Amino Acid Replacements in a Minibinder for a Bacterial SET Domain Methyltransferase

The target was a bacterial SET domain-containing protein-lysine N-methyltransferase.

Target sequence: MMHPDTTLRWVNDEIGFGVFATKFIPKGTAVYVKDALEVRVERTAAILKNPAYQDIITKYSYVDAKGDYILSWDHARFVNHCCFPASITTGYGFEIAIRDIQAGEEITDDYGLLNIEEDIPLHCAKPGCRKVARANDFDQHAVRWDGTVKEALSNFYLHDQPLLKFFDPTTLAQLNQYIEYGAPYLSVRTQKYDATKAAEAENDILFFKDFDAAPLR

Starting binder sequence: SIEEMIRELEEELEELERELEEKEAELREARRRGDKREAAEVEVEILLVIGKVMFVLDLIAALREAQ

Predicted starting complex, target first:
Amino acid sequence: MMHPDTTLRWVNDEIGFGVFATKFIPKGTAVYVKDALEVRVERTAAILKNPAYQDIITKYSYVDAKGDYILSWDHARFVNHCCFPASITTGYGFEIAIRDIQAGEEITDDYGLLNIEEDIPLHCAKPGCRKVARANDFDQHAVRWDGTVKEALSNFYLHDQPLLKFFDPTTLAQLNQYIEYGAPYLSVRTQKYDATKAAEAENDILFFKDFDAAPLR
Amino acid sequence: SIEEMIRELEEELEELERELEEKEAELREARRRGDKREAAEVEVEILLVIGKVMFVLDLIAALREAQ
């Protein structure tokens, strides 16, 4: 779910749609939160056996730490990449504004945090574009991303948080333990998909996946 | 009955699959014309139908667990 002061706009034929701020959004604001209405597609889902649907699902989804494809139900799926983004993914199930975002400015993120499965060519208009987002970007950038997230989190409670009521209560408690009581910080690395750790049965139970999932056909 | 509700939802899945096939054909046509905005709009329509498929599958799951 995107921040309420955002809108979808057509950028151009090369980029397609993008997400833009309709009002000023200060640094430290949650601009996206993982919510209960997101569509989750397991890697074994029958719909992925059709290459056309696999292509569209992977184009508009991110991959969570369990390896599931997550499709946002709103215009969040159109957030574009920038190597100097307006926001980045945190270890707490939301994306945080890492700088002040002006009204009319495009809200971008860093696709390197989304568990991309193949290299994505990048065409950032800014100097220092890394030219490609890679599947192993966590290995190269996690220390820098965690530093940026910590800096932004120092502002988290300085301004209104319109998305706060949609945070998972357990995740919000962990975030508050860090911000208010100095508990250990959750790294962005906790969002990295690791196939050897993805198969915990207890998480599948909470998503009602213990029964036989019928094929789409 | 729960079994009747499951059967009705399975019929809905068949209808949604037909809708996906129609939208997939529409997407191929938009891409063939080079109409990038129309193609992106049809992709959004496909994603909405996929969301309905996943929701109906979740409902069938919940009903089977209630039996």

All structures and effects on binding were computed predictions, not measurements.

The first trial, K36N+E41Y, replaced two residues in the binder's second helix: Lys36, which rested against target Asp13, and Glu41, which lay against target Phe17. The complex was predicted to be far weaker than with the parent sequence, here the starting binder. The variant could not be placed reliably on the target, and neither replacement could be blamed individually.

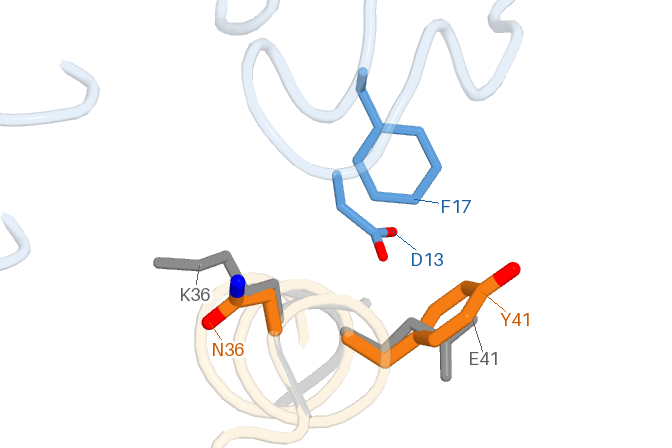
K36N+E41Y near target Asp13 and Phe17, with old side chains in gray, new ones in orange and target residues in blue. Only one of the repeated predictions is pictured each time, with dashes for its possible hydrogen bonds; the description keeps to bonds found in a majority of the models.

K36Y changed only the lysine beside target Asp13. Set against the parent sequence, this variant was predicted to be a much weaker binder, again with no reliable binding orientation. A rigid aromatic ring may have suited the spot beside this target loop less well than an aliphatic chain.

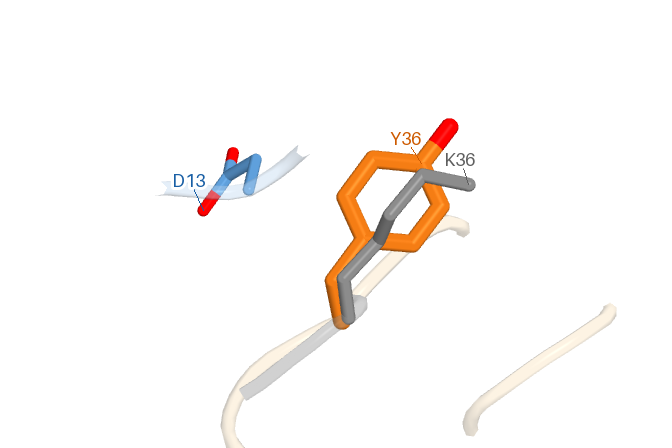
K36Y near target Asp13, with the variant laid onto the parent's pose.

L48E replaced a second-helix leucine that had no lasting contact with the target. Relative to the parent sequence, the variant was predicted to bind better. Glu48 made no steady contact either, although binder Glu43 gained one with target Ile56 and binder Leu47 lost one with target Arg77. These changes did not explain the gain. L48E was carried forward.

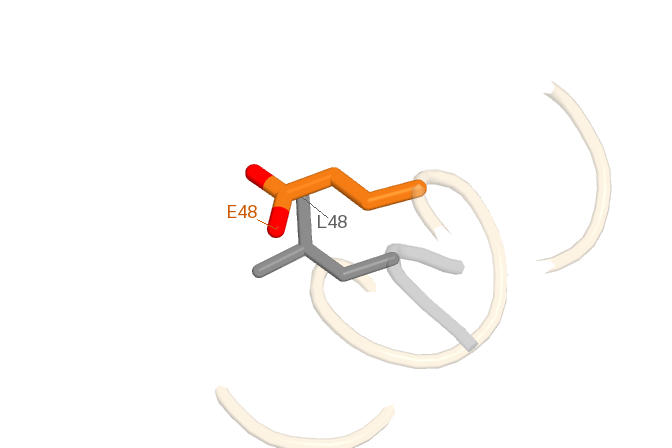
L48E, with no target residue close enough to be drawn.

L47S shortened the neighboring binder leucine, which nestled among target Ile56, Tyr60 and Leu71. The replacement greatly weakened predicted affinity. Ser47 formed a hydrogen bond to target Arg77 but gave up all three packing contacts. One polar bond, even with some new contacts elsewhere, apparently could not make up for leaving a hydrophobic patch uncovered.

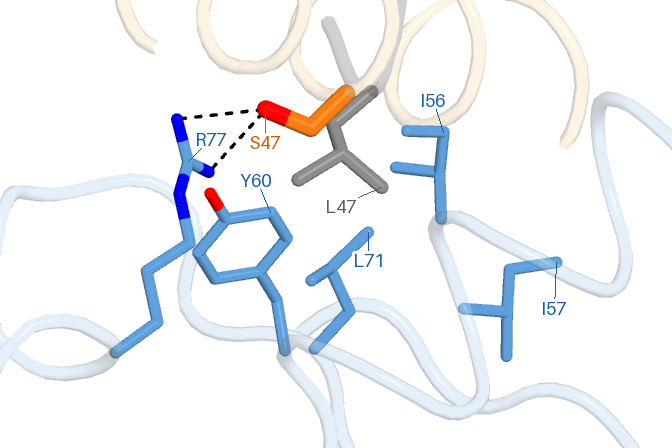
L47S with target Ile56, Ile57, Tyr60, Leu71 and Arg77.

E24L altered the binder's first helix, where Glu24 lay against target Tyr53. In its presence, modelled binding appeared enhanced. The binder shifted, and Leu24 touched target Ala52 as well as Tyr53. A nonpolar side chain probably matched this methyl group and aromatic ring better than a carboxylate, which is costly to remove from water. E24L joined the parent sequence.

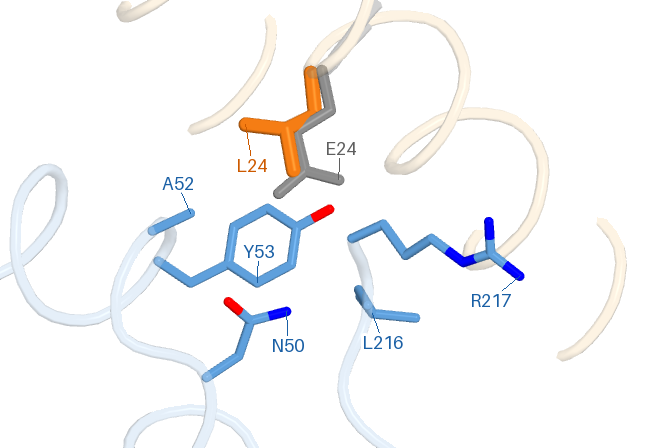
E24L with target Asn50, Ala52, Tyr53, Leu216 and Arg217.

D58I replaced a second-helix aspartate that only grazed target Phe208. The resulting complex was predicted to be much less tight than that of the parent sequence. Ile58 found no steady partner, while binder Ile46 and Ile50 lost contact with target Tyr53, and binder Leu57 with target Phe211. The harm seemed indirect, and its cause was unclear.

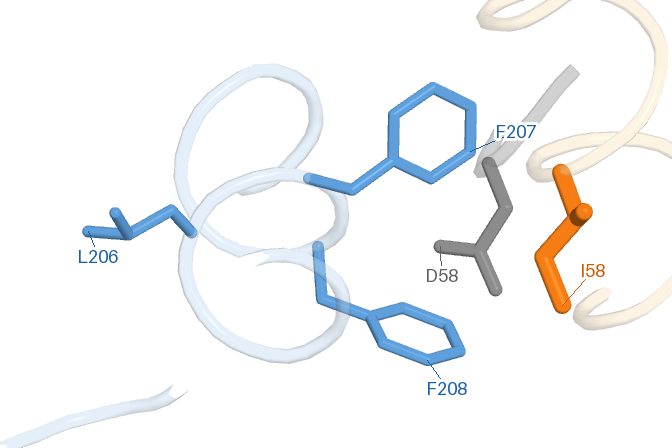
D58I near target Leu206, Phe207 and Phe208.

L47I exchanged the binder leucine lying on target Ile56, Tyr60 and Leu71 for its isomer. The variant was computed to be about equivalent to the parent sequence. With a shift in pose, Ile47 kept all three partners and added target Arg77. Taken with the serine trial, this suggested that hydrophobic bulk mattered more here than the position of the branch. Leu47 was retained.

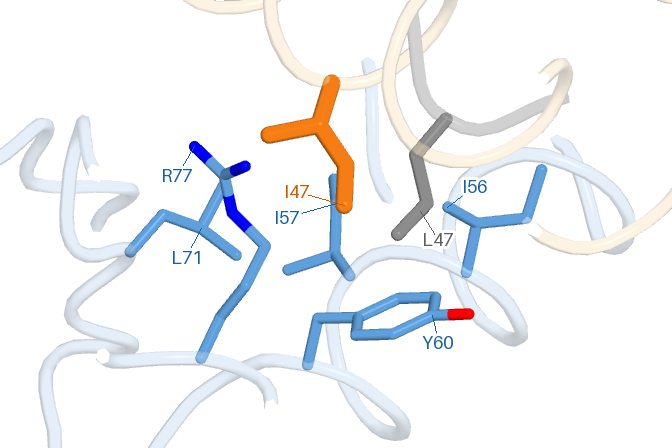
L47I with target Ile56, Ile57, Tyr60, Leu71 and Arg77.

A40V+L59Q changed two second-helix residues: Ala40, which touched target Phe17, and Leu59, which had no regular partner. Relative to the parent sequence, the variant was expected to bind better. The binder moved, and Val40 reached target Trp10, Phe17 and Phe78, while Gln59 made no steady contact. Fuller packing against these aromatic rings was a plausible reason, although neither replacement was tested alone. Both were carried forward.

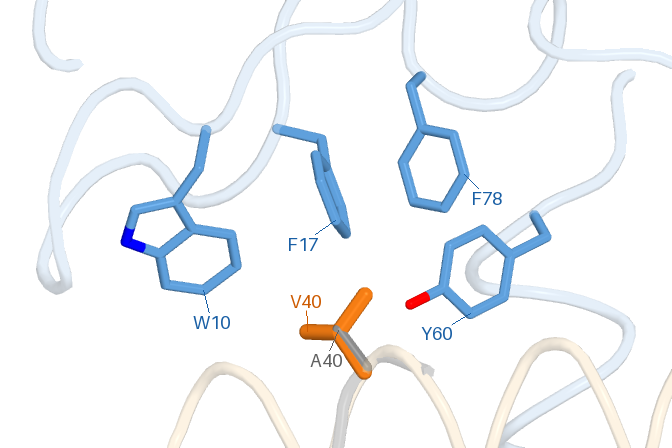
A40V with target Trp10, Phe17, Tyr60 and Phe78.

E43S shortened a second-helix glutamate that formed a salt bridge with target Lys59 and both hydrogen-bonded to and leaned on target Tyr60. Predicted affinity fell sharply. Ser43 still touched Tyr60 but made neither polar interaction, and binder Val40 lost target Trp10. Serine presumably lacked both the reach and the charge that this site required.

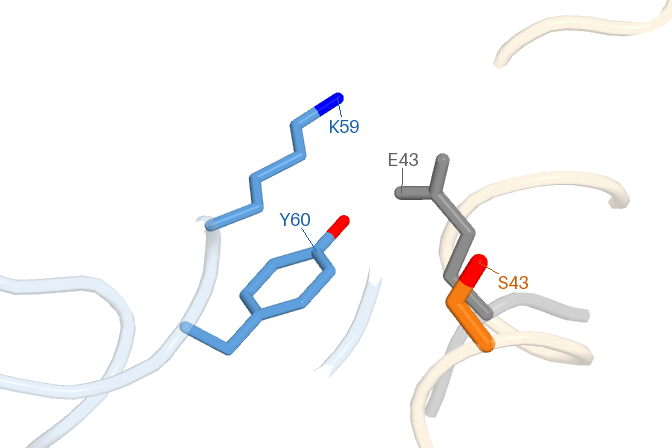
E43S with target Lys59 and Tyr60.

K36I+E41R replaced binder Lys36, now against target Trp10 and Asp13, and binder Glu41, now only brushing target Phe17. With both present, modelled binding appeared essentially unaffected, and the pair was not kept. Ile36 preserved both of the lysine's contacts, and Arg41 had no steady partner. Aliphatic packing may therefore have mattered more than positive charge at position 36, though the second replacement made this uncertain.

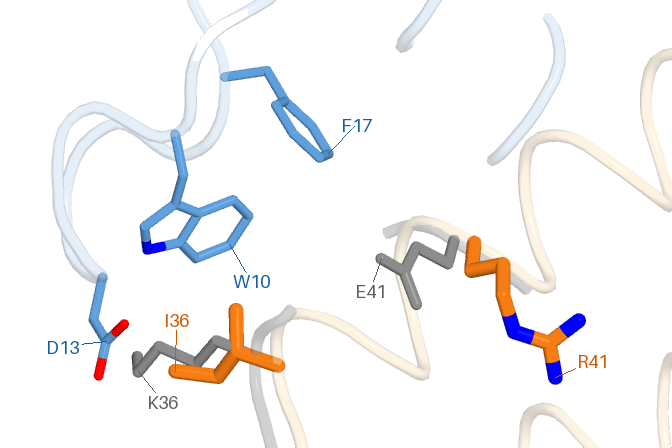
K36I+E41R with target Trp10, Asp13 and Phe17.

V44T introduced a hydroxyl group where binder Val44 met target Arg77 and Phe78. The complex was predicted to be about as tight as that of the parent sequence. The pose changed, leaving Thr44 in only faint contact with those residues and bringing binder Leu13 against target Phe207. Threonine's valine-like shape may have made it tolerable, but Val44 stayed.

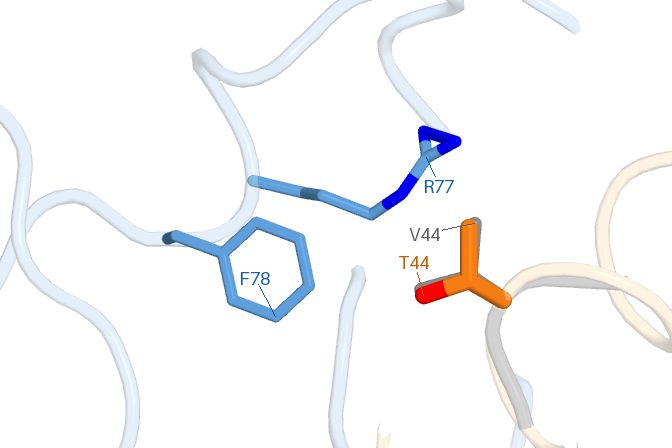
V44T with target Arg77 and Phe78, with the old binder laid onto the new pose.

R37Y replaced a second-helix arginine lying along target Trp10 and Phe17. Set against the parent sequence, the variant was a weaker binder in the prediction. Tyr37 kept both partners, but binder Val40 lost Trp10, and a new salt bridge from binder Arg64 to target Asp212 did not compensate. The flexible, cationic arginine may have fitted these rings better than another ring did.

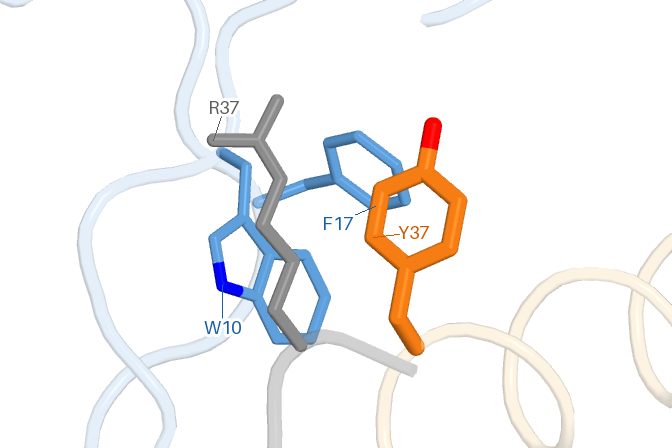
R37Y with target Trp10 and Phe17.

E43R reversed the charge of the binder glutamate paired with target Lys59 and Tyr60. Relative to the parent sequence, the variant was predicted to bind far worse. No dependable pose emerged. Repulsion from Lys59 was a likely cause, and the result agreed with E43S in pointing to a need for the carboxylate.

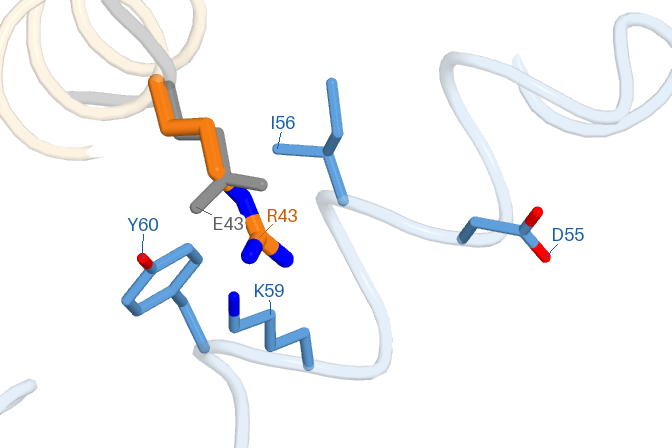
E43R near target Asp55, Ile56, Lys59 and Tyr60, with the variant laid onto the parent's pose.

V40I+I46H changed binder Val40, set among target Trp10, Phe17 and Phe78, and binder Ile46, which rested on target Ile56. Together they greatly reduced computed affinity. Ile40 kept the same partners, and His46 touched target Tyr53 and Ile56, but binder Ile50 lost Tyr53. Either crowding at position 40 or a polar ring on a hydrophobic surface could have been responsible.

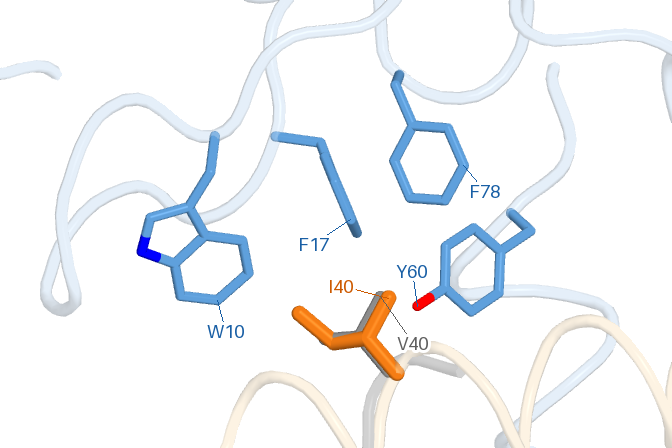
V40I with target Trp10, Phe17, Tyr60 and Phe78.

I46R changed only the binder isoleucine on target Ile56. In its presence, predicted binding appeared greatly diminished. Arg46 still touched Ile56 and formed a hydrogen bond to the backbone of target Ala52. However, binder Leu24 lost target Ala52 and Tyr53, and binder Ile50 lost target Ile47. As histidine may have done, the polar newcomer seemed to disrupt the surrounding hydrophobic packing.

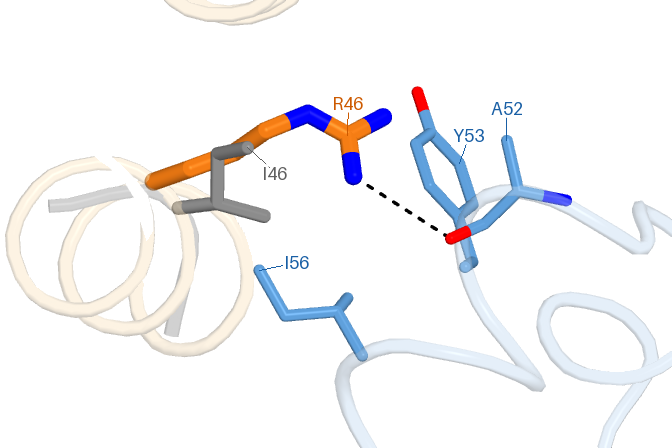
I46R with target Ala52, Tyr53 and Ile56.

L24I+L27F altered two first-helix leucines: Leu24, on target Ala52 and Tyr53, and Leu27, which just reached target Ile56. The complex was predicted to be less tight than that of the parent sequence. In a shifted pose, Ile24 kept only Tyr53, Phe27 had no steady contact, and binder Ile50 lost Tyr53. Poorer coverage of this target helix was a possible reason, but the two replacements could not be separated.

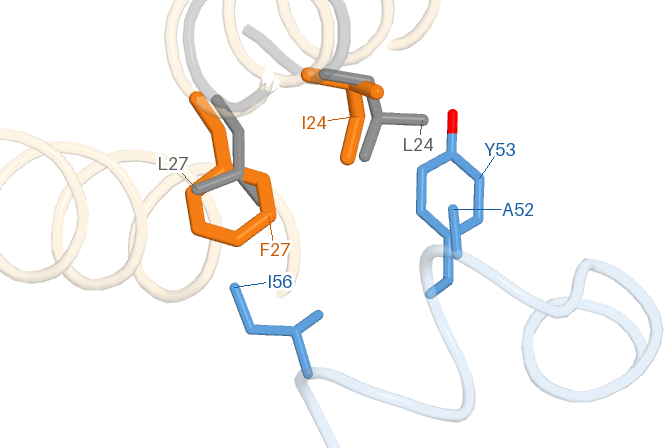
L24I+L27F with target Ala52, Tyr53 and Ile56.

R37W+V40W replaced binder Arg37 and Val40, which both touched target Trp10 and Phe17, with Val40 also reaching Phe78. The variant was predicted to be a far weaker binder than the parent sequence. Trp37 kept the arginine's partners, whereas Trp40 traded target Trp10 for Leu8, and binder Ile50 again lost target Tyr53. Two indole rings together may have been too bulky for the helix to seat properly.

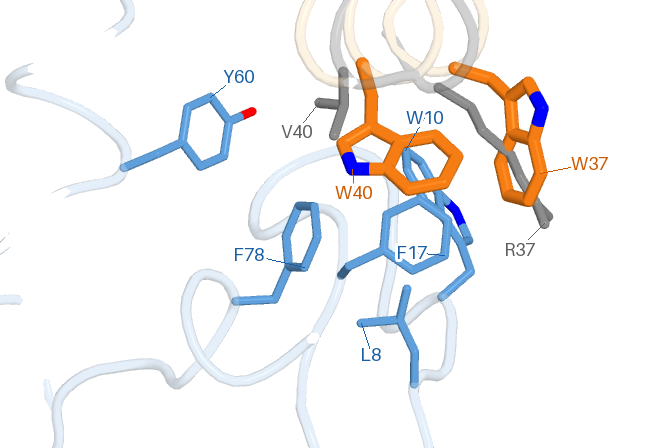
R37W+V40W with target Leu8, Trp10, Phe17, Tyr60 and Phe78.

L20Q replaced a first-helix leucine lying against target Tyr53. Relative to the parent sequence, the variant was expected to bind worse. Gln20 kept the contact and added a hydrogen bond to Tyr53, which probably did not repay the cost of partly burying an amide in place of a hydrocarbon.

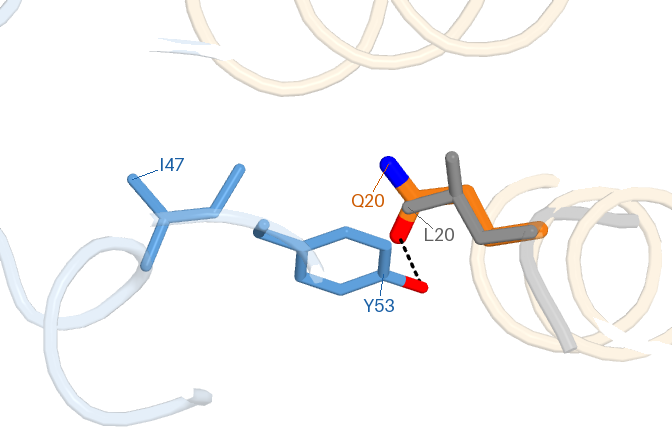
L20Q with target Ile47 and Tyr53.

The best design overall was the starting binder with E24L+A40V+L48E+L59Q. It was predicted to bind far better than the starting sequence, and its interface was modelled with confidence.

Final binder sequence: SIEEMIRELEEELEELERELEEKLAELREARRRGDKREAVEVEVEILEVIGKVMFVLDQIAALREAQ

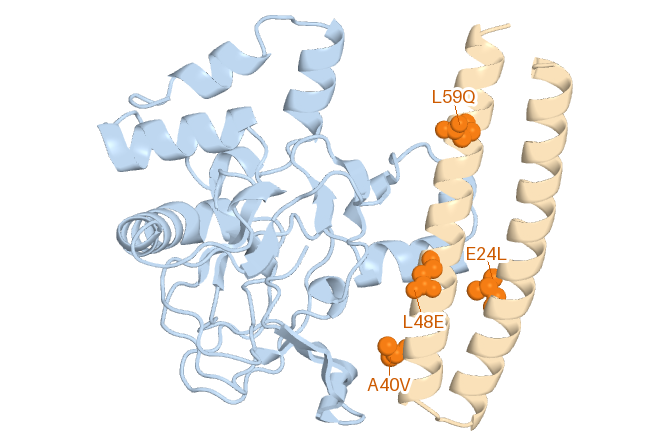
The whole final complex, with the target in pale blue, the binder in pale orange and side chains that differ from the start as orange spheres.

The predictions favored a largely aliphatic binder face with one well-placed negative charge, Glu43, paired with target Lys59 and Tyr60. Beside it, binder position 47 needed leucine or isoleucine to cover target Ile56, Tyr60 and Leu71, and position 46 did best with isoleucine against Ile56. Leucines at binder positions 20 and 24 suited target Tyr53, with Leu24 also covering Ala52. Binder Ile50 (on target Ile47, Tyr53 and Ile57) and Met54 (on target Val39 and Val41) extended this face but were never varied.

At the aromatic cluster of target Trp10, Phe17 and Phe78, the predictions favored valine at binder position 40, though it was tested only alongside L59Q, and arginine at 37. Lysine, or possibly isoleucine, served at 36, and valine or threonine at 44. Away from direct contact, they preferred glutamate to leucine at binder position 48 and aspartate to isoleucine at 58. They argued against removing or reversing the charge at 43, placing aromatic rings at 36 or 37, and trading hydrophobic packing at 20, 46 or 47 for a hydrogen bond.